The starting design was a 78-residue helical minibinder that lay against its target, an isochorismatase-like domain-containing protein from a Candidatus Aenigmatarchaeota archaeon, mainly through its third and fourth helices.

Target: MKALIVVDYVNQWLDKKSDYYLGNISKEIKNLNELIGYCRDRDIPVIFTTHIELKSEKDFVKGTNNVEIISKVDYKKGKDTLIKKNKISPFYKTQLEKKLDKLEAKELIIVGILTNLCVRSLISDAYDKDYKITVIKDCCVAFSDELQEFTFKDIKDTRPEIKVYDTVEFIEK

Starting binder: MLTEEERRRLRDSEDGRRALYELAEEPLEGEDSMESYLELYRVFEAAIEVGSPMSKEEIYSRLLAFQDRKRRRHEARQ

Modelled complex:
């Protein structure tokens, strides 16, 4: 059984007043929505995570719009699973593993923001938990191309059995 | 990412440039939070901009190792 995990596609990254502003990620959102559509057509469950910073009064503040999923993302409230987290790892003290066990998910398709932080932490934890892992790199966002490229090189060098695709490659394989 | 003004201020003194080099070489400390990780990345990017002798590959490897160290601490607490 497969599951798609979408990490932290939340409004904080689009808040122009924020130090966390990523700029224009419309291409990644378009790719993500194509991937979500592909998964739904194949009855692959979609799991979203959102992030809060418990000690911040400025960024990722619980109860604000900035911790909500970006409206242009094809998130289906009430149908898609939502996991709220407050640490870099989506597994740490969340219901994620319990939800994956209920789905009998053994293979994870992983995408999200930021490639080098929460996404990488999810990949590392999932690998150590013996999940089969696929990452769709053009649905992942980092603050720079350099961080993006370095992170995927690190994954390939240390865990070469992890499969990495662009969206079109994945859908057409 | 540091602002242009912050980068200029650090470059304007030998002490500022030296402090950035020393910070980039220190063992990393911090909480396992989005804010802490992004601050570390900003400091290292500033060090590269002011001519740190440490390569960008070395810096990013240290940041990933720090992340892995925090993961192992969380694993031990479970």
């Amino acid at each position: 059984m497969k599951a798609l995990i979408v990490v932290d596609y939340v409004n904080q990254w689009l808040d122009k007043k924020s130090d966390y502003y990523l700029g224009n990620i419309s291409k990644e959102i378009k790719n993500l929505n194509e991937l979500i559509g592909y998964c739904r057509d194949r009855d692959i469950p979609v799991i979203f995570t959102t992030h809060i910073e418990l000690k911040s009064e400025k960024d990722f503040v619980k109860g604000t719009n900035n911790v909500e999923i970006i409206s242009k993302v094809d998130y289906k409230k009430g149908k898609d699973t939502l996991i709220k987290k407050n640490k870099i790892s989506p597994f740490y003290k969340t219901q994620l593993e319990k939800k994956l066990d209920k789905l009998e998910a053994k293979e994870l398709i992983i995408v999200g923001i930021l490639t080098n932080l929460c996404v990488r932490s999810l990949i590392s934890d999932a690998y150590d938990k013996d999940y089969k892992i696929t990452v769709i790199k053009d649905c992942c966002v980092a603050f720079s191309d350099e961080l993006q490229e370095f992170t995927f090189k690190d994954i390939k060098d240390t865990r070469p059995e992890i499969k990495v695709y662009d969206t079109v490659e994945f859908i057409e394989k | 990412m540091l602002t242009e003004e912050e980068r200029r201020r650090l470059r304007d003194s030998e002490d500022g440039r030296r402090a950035l080099y020393e910070l980039a070489e220190e063992p990393l400390e911090g909480e396992d939070s989005m804010e802490s990780y992004l601050e570390l990345y900003r400091v290292f990017e500033a060090a590269i901009e002011v001519g740190s002798p440490m390569s960008k590959e070395e810096i990013y490897s240290r940041l990933l190792a720090f992340q892995d160290r925090k993961r192992r601490r969380h694993e031990a607490r479970q």

All structures here were generated by modelling, and every effect on binding was predicted from those models, never measured.

The binder's third helix set Met34, Tyr37 and Leu38 against target loops bearing Tyr20, Ile88, Leu117 and Phe143. Its fourth helix laid Tyr60 and Leu64 beside the target's Phe150, then continued into a charged stretch, where Asp68 paired with target Arg120 and Arg71 with target Asp125 and Asp128. Every swap was made in the binder, on the best design up to that point, which I call the parent.

The first variant, Tyr37Lys, replaced a ring that rested on the target's Ile88 and Leu117. Predicted binding was reduced, and the model could not place the binder with confidence. A charged, flexible lysine was probably a poor substitute for a broad ring over two aliphatic side chains.

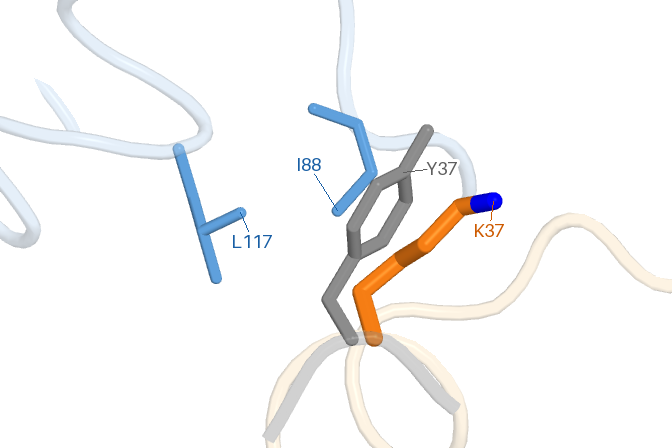
Tyr37Lys beside target Ile88 and Leu117, with the old side chain in gray, the new one in orange and target residues in blue. Throughout, dashed lines are the polar contacts of just the one model drawn; the text counts only contacts that most of the models share.

Glu57Ser shortened a fourth-helix side chain that leaned on target Phe150. The swap was predicted to be tolerated, with no gain, and the parent stayed. Serine only grazed the ring, which suggests that the glutamate's contact had contributed little.

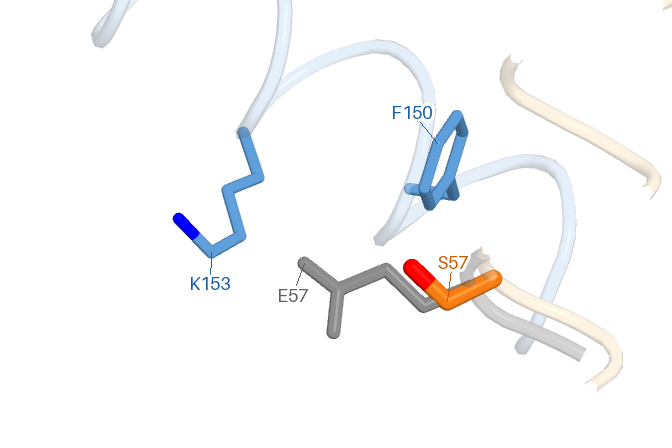
Glu57Ser, with target Phe150 and Lys153.

Leu38Ser and Glu57Arg came together, changing a leucine that lay against target Tyr20 and Phe143 and the glutamate beside target Phe150. This variant was predicted to bind far worse. No reliable docking emerged. Stripping a hydrophobic side chain from an aromatic patch is a plausible cause, but the arginine may have shared the blame.

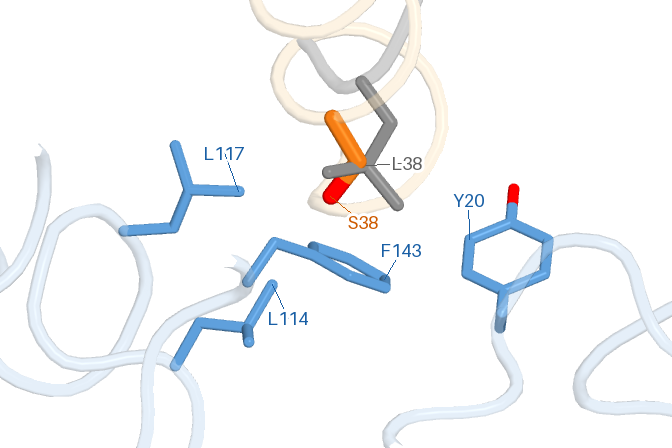
Leu38Ser, with the variant laid onto the parent's pose, beside target Tyr20, Leu114, Leu117 and Phe143.

Asp68Glu added a methylene to the acid that formed a salt bridge with target Arg120. It was predicted to be harmful. The glutamate merely brushed the target's Arg120, Ser124 and Arg159, and the bridge was gone. The pairing apparently depended on reach as well as charge.

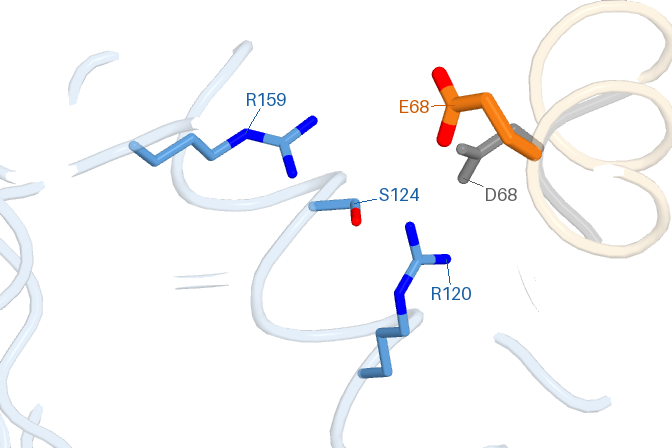
Asp68Glu, with target Arg120, Ser124 and Arg159.

Another variant combined Glu31Val, at a loop residue paired with target Lys55, and Leu64Asp, at a leucine nestled among target Arg120, Phe150 and Asp154. Predicted binding was greatly reduced, and the binder's position became uncertain. Valine cannot make a salt bridge, and a carboxylate beside the target's Phe150 and Asp154 would probably be unwelcome, but the two effects could not be separated.

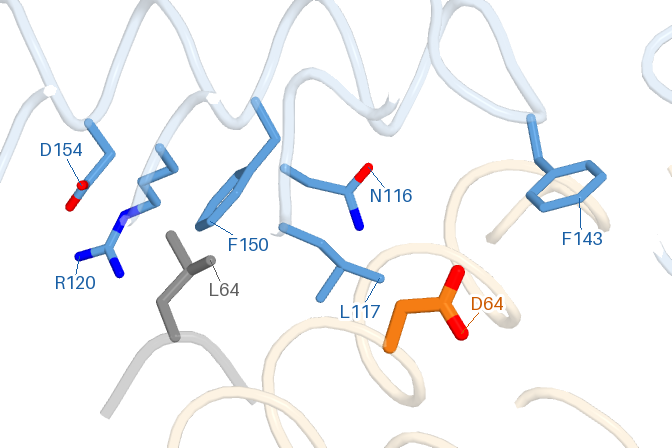
Leu64Asp, with the variant laid onto the parent's pose, beside target Asn116, Leu117, Arg120, Phe143, Phe150 and Asp154.

Leu64Phe changed that same leucine, and was accompanied by Gln78Asn at the C-terminus, which had only skimmed target Tyr92. Predicted binding was improved, and this variant became the parent. Phe64 kept the leucine's partners and also reached target Asn116 and Thr151, while Asn78 had no lasting contact. Fuller occupation of the hollow beside target Phe150 is the likelier explanation, although neither swap was tried alone.

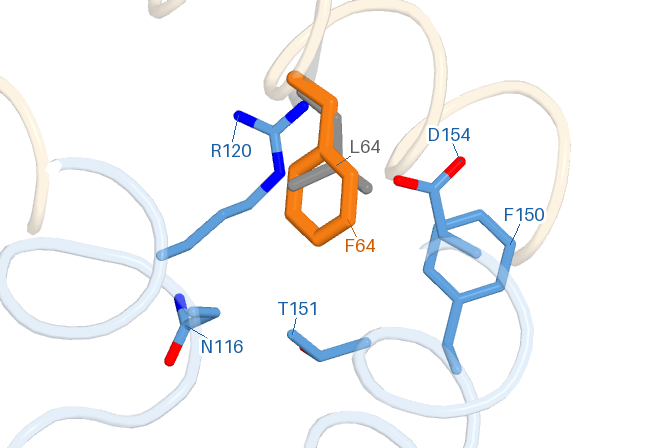
Leu64Phe among target Asn116, Arg120, Phe150, Thr151 and Asp154.

Leu38Ile altered the branching of a side chain that, in this parent, touched target Tyr20 and Leu117. Predicted binding was essentially unchanged, and leucine was retained. Isoleucine met the target's Trp13, Tyr20, Leu114 and Phe143, so this patch seemed to accept either shape of aliphatic side chain.

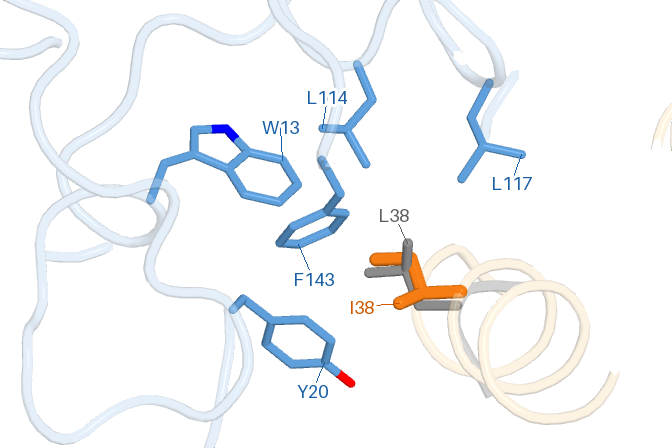
Leu38Ile, with target Trp13, Tyr20, Leu114, Leu117 and Phe143.

Tyr37Lys was then paired with His74Phe; the tyrosine had covered target Ile88 and Leu117, and the histidine had rested on target Tyr92. The pair was predicted to be damaging. Both new side chains kept those neighbors, so the contacts alone did not explain it. Lysine had already been unfavorable on the earlier parent, making it the main suspect and leaving the effect of Phe74 unknown.

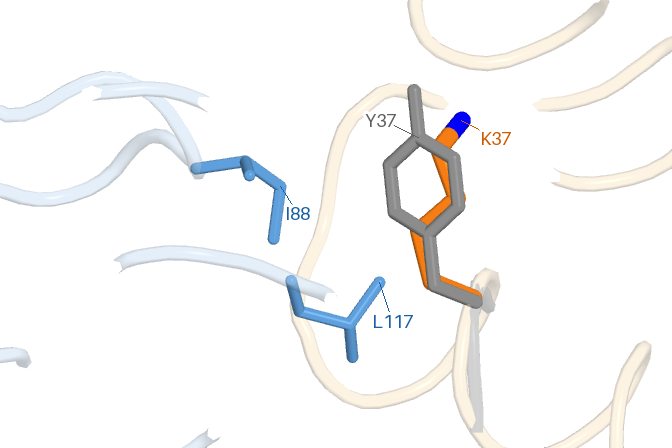
Tyr37Lys, with target Ile88 and Leu117.

Phe64Tyr put a hydroxyl on the ring lodged among target Asn116, Arg120, Phe150, Thr151 and Asp154. The variant was predicted to bind much worse. Tyrosine kept all these contacts and even hydrogen-bonded to target Thr151. Perhaps the hollow was too tight for the hydroxyl, or the new bond did not repay the cost of taking it out of water.

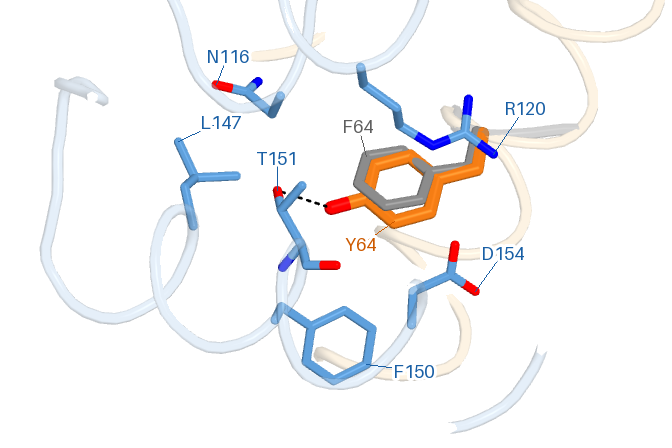
Phe64Tyr, with target Asn116, Arg120, Leu147, Phe150, Thr151 and Asp154.

Glu35Asp shortened an acid that hydrogen-bonded to target Ser56 but also lay near the target's acidic Glu53 and Asp59. The swap was predicted to be advantageous and was carried forward. Aspartate made backbone and side-chain hydrogen bonds with target Tyr20 and was clear of Glu53, though still near Asp59. It probably offered a better polar fit with less repulsion.

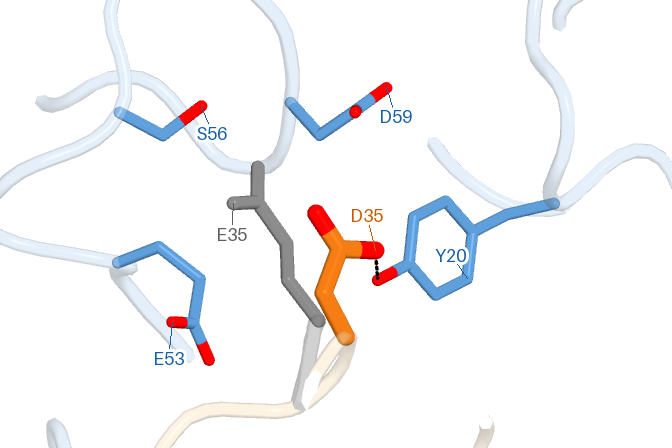
Glu35Asp, with target Tyr20, Glu53, Ser56 and Asp59.

Asp32Tyr placed a ring in the loop before the third helix, where the aspartate lay against target Lys87. It was predicted to be very harmful. Tyr32 settled on target Ile88 and Leu117, the surface used by the binder's own Tyr37. That residue lost its contact with Ile88, and binder Tyr41 lost its hydrogen bonds to target Asn116. The new ring seems to have crowded an existing arrangement, besides removing an acid from beside a lysine.

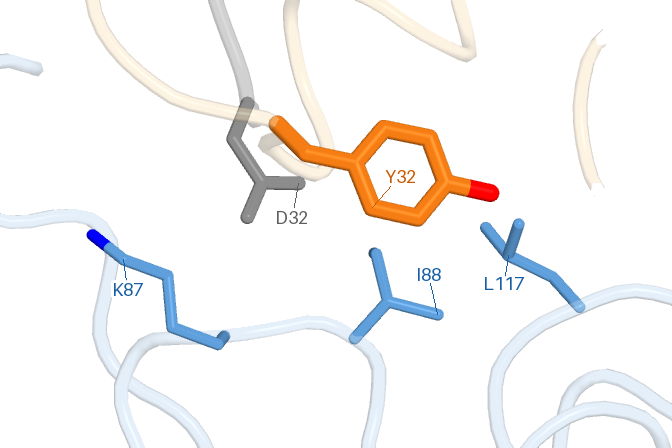
Asp32Tyr, with target Lys87, Ile88 and Leu117.

Arg11Gly removed a first-helix side chain that had no regular contact with the target. Predicted binding was sharply reduced. Glycine made no contact either, but binder Met34 lost its packing against target Tyr20, and Asp35 its backbone hydrogen bond there. Glycine favors helices poorly, so it may have loosened the fold that supports the binding face.

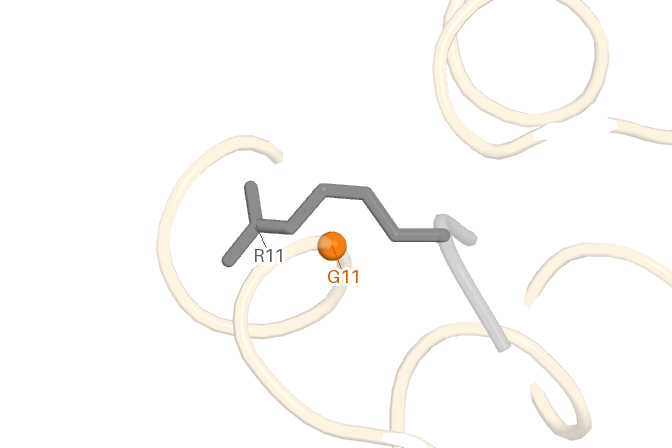
Arg11Gly, with the old binder laid onto the new pose and no target residue near enough to draw.

Asp32Tyr, again replacing the acid beside target Lys87, was next combined with Leu63Phe, at a fourth-helix position that did not engage the target. This variant was predicted to bind far worse than the parent. Tyr32 lay on target Ile88, Phe63 just reached target Leu117, and binder Tyr41 again let go of target Asn116. The tyrosine swap alone had done comparable damage, so all one can say of Phe63 is that it offered no rescue.

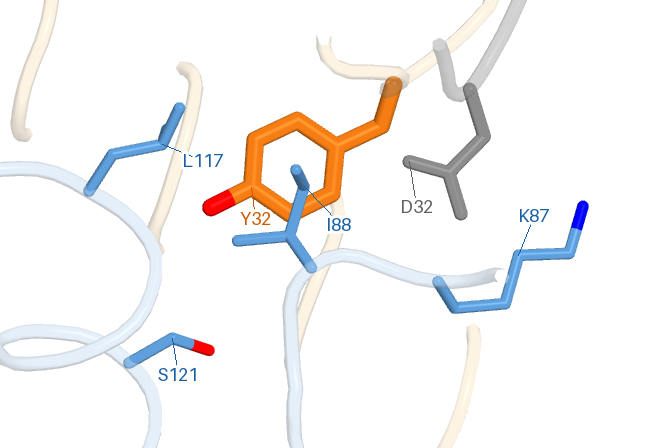
Asp32Tyr, with target Lys87, Ile88, Leu117 and Ser121.

Arg62Leu changed another fourth-helix residue that stood clear of the target. It was predicted to be helpful, and the variant became the new parent. Leucine made no direct contact, but binder Leu38 and Tyr41 now met target Phe143, and Met34 gained a backbone hydrogen bond to target Tyr20. Leucine may have steadied the binder's helices, though the contacts do not establish that. Tyr41 lost its bonds to target Asn116 here too, so their loss alone is unlikely to explain the results at position 32.

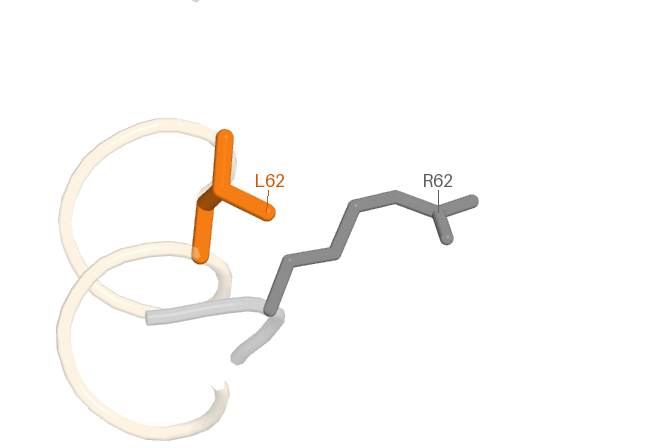
Arg62Leu, with no target residue near enough to draw.

Tyr37Met exchanged the ring over target Ile88 and Leu117 for a flexible, nonpolar chain. Predicted binding was reduced, and tyrosine stayed. Methionine touched the same residues, while binder Arg71 lost its contacts with target Ile88 and Ser89. Since both lysine and methionine fell short, the size and rigidity of the ring probably mattered, and charge was unlikely to be the whole story.

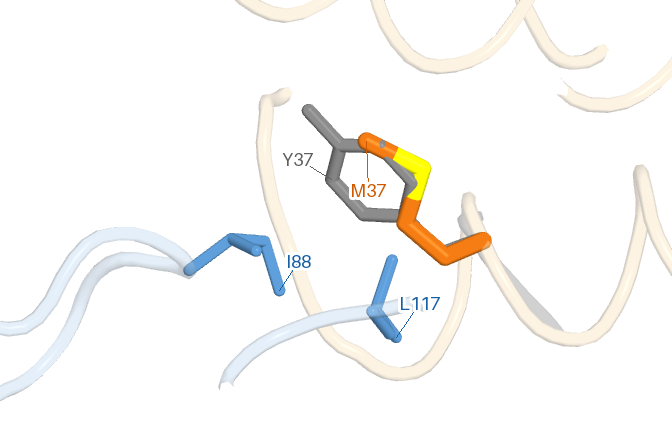
Tyr37Met, with target Ile88 and Leu117.

Gln67Arg replaced an amide that hydrogen-bonded to the backbone and side chain of target Asn116 and lay against target Leu117. The swap was predicted to be severely damaging. Arginine kept the backbone bond and the Leu117 contact and added a bond to target Ser121, but it lost the side-chain bond and brought a positive charge near target Arg120. Repulsion and extra bulk likely outweighed the new bond.

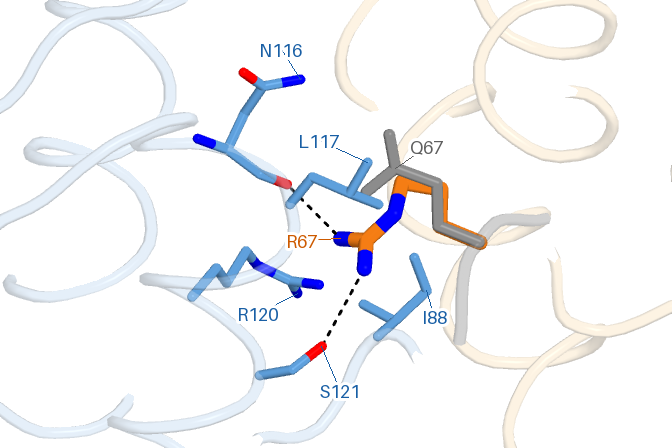
Gln67Arg, with target Ile88, Asn116, Leu117, Arg120 and Ser121.

Glu39Gln, at a position out of contact with the target, came with Glu75Arg, where the glutamate rested on target Tyr92 close to the similarly charged Asp125. Together they were predicted to be harmless but no better, and neither was kept. Gln39 remained out of contact, while Arg75 stayed on Tyr92 and formed a salt bridge with Asp125. That bridge may have been too exposed to count for much, or offset by binder Asp35 losing a hydrogen bond to target Tyr20.

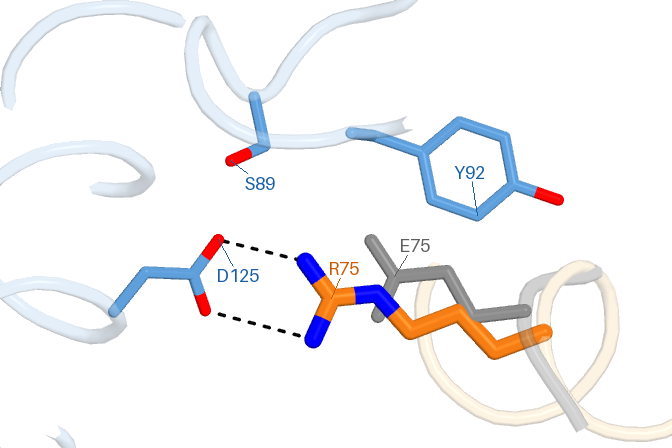
Glu75Arg, with target Ser89, Tyr92 and Asp125.

Asp32Glu lengthened the loop acid, which in this parent made a backbone hydrogen bond with target Lys87. Predicted binding was about unchanged, so aspartate remained. Glutamate preserved the bond and also lay against the lysine. A backbone interaction would be expected to depend little on which acid was present.

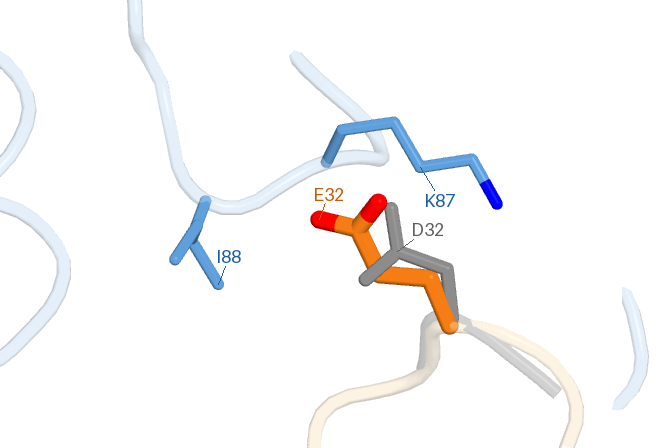
Asp32Glu, with target Lys87 and Ile88.

The best design overall was therefore the variant that introduced Arg62Leu, which also carried Glu35Asp, Leu64Phe and Gln78Asn. It was predicted to bind far better than the starting design, with a confidently modelled interface.

Final binder: MLTEEERRRLRDSEDGRRALYELAEEPLEGEDSMDSYLELYRVFEAAIEVGSPMSKEEIYSLLFAFQDRKRRRHEARN

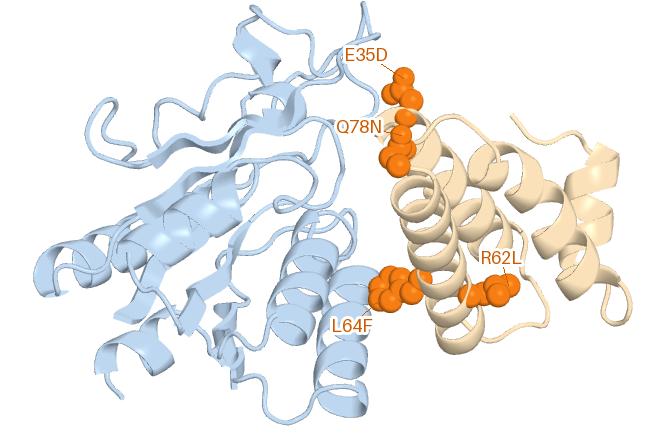
The final complex, with the target in pale blue, the binder in pale orange and the side chains that differ from the start as orange spheres.

For this target, the predictions favor a binder with two well-fitted hydrophobic patches. On the third helix, they favor a ring at position 37 over target Ile88 and Leu117, and leucine or isoleucine at 38 against target Tyr20 and Phe143. On the fourth, they favor phenylalanine at 64 beside target Phe150. The binder's Met34, Tyr41 and Tyr60 extended these patches, and its Arg71 paired with target Asp125, but none of those was varied.

Around the patches, the predictions favor precisely sized polar groups on the binder: aspartate at 35 for target Tyr20, glutamine at 67 for target Asn116, aspartate at 68 for target Arg120, and either acid at 32 beside target Lys87. They argue against a flexible chain at 37, tyrosine at 32 or 64, arginine at 67, the longer acid at 68 and glycine at 11. Away from the interface they prefer leucine at 62, which suggests that the helices holding these side chains in place deserve as much care as the contacts themselves.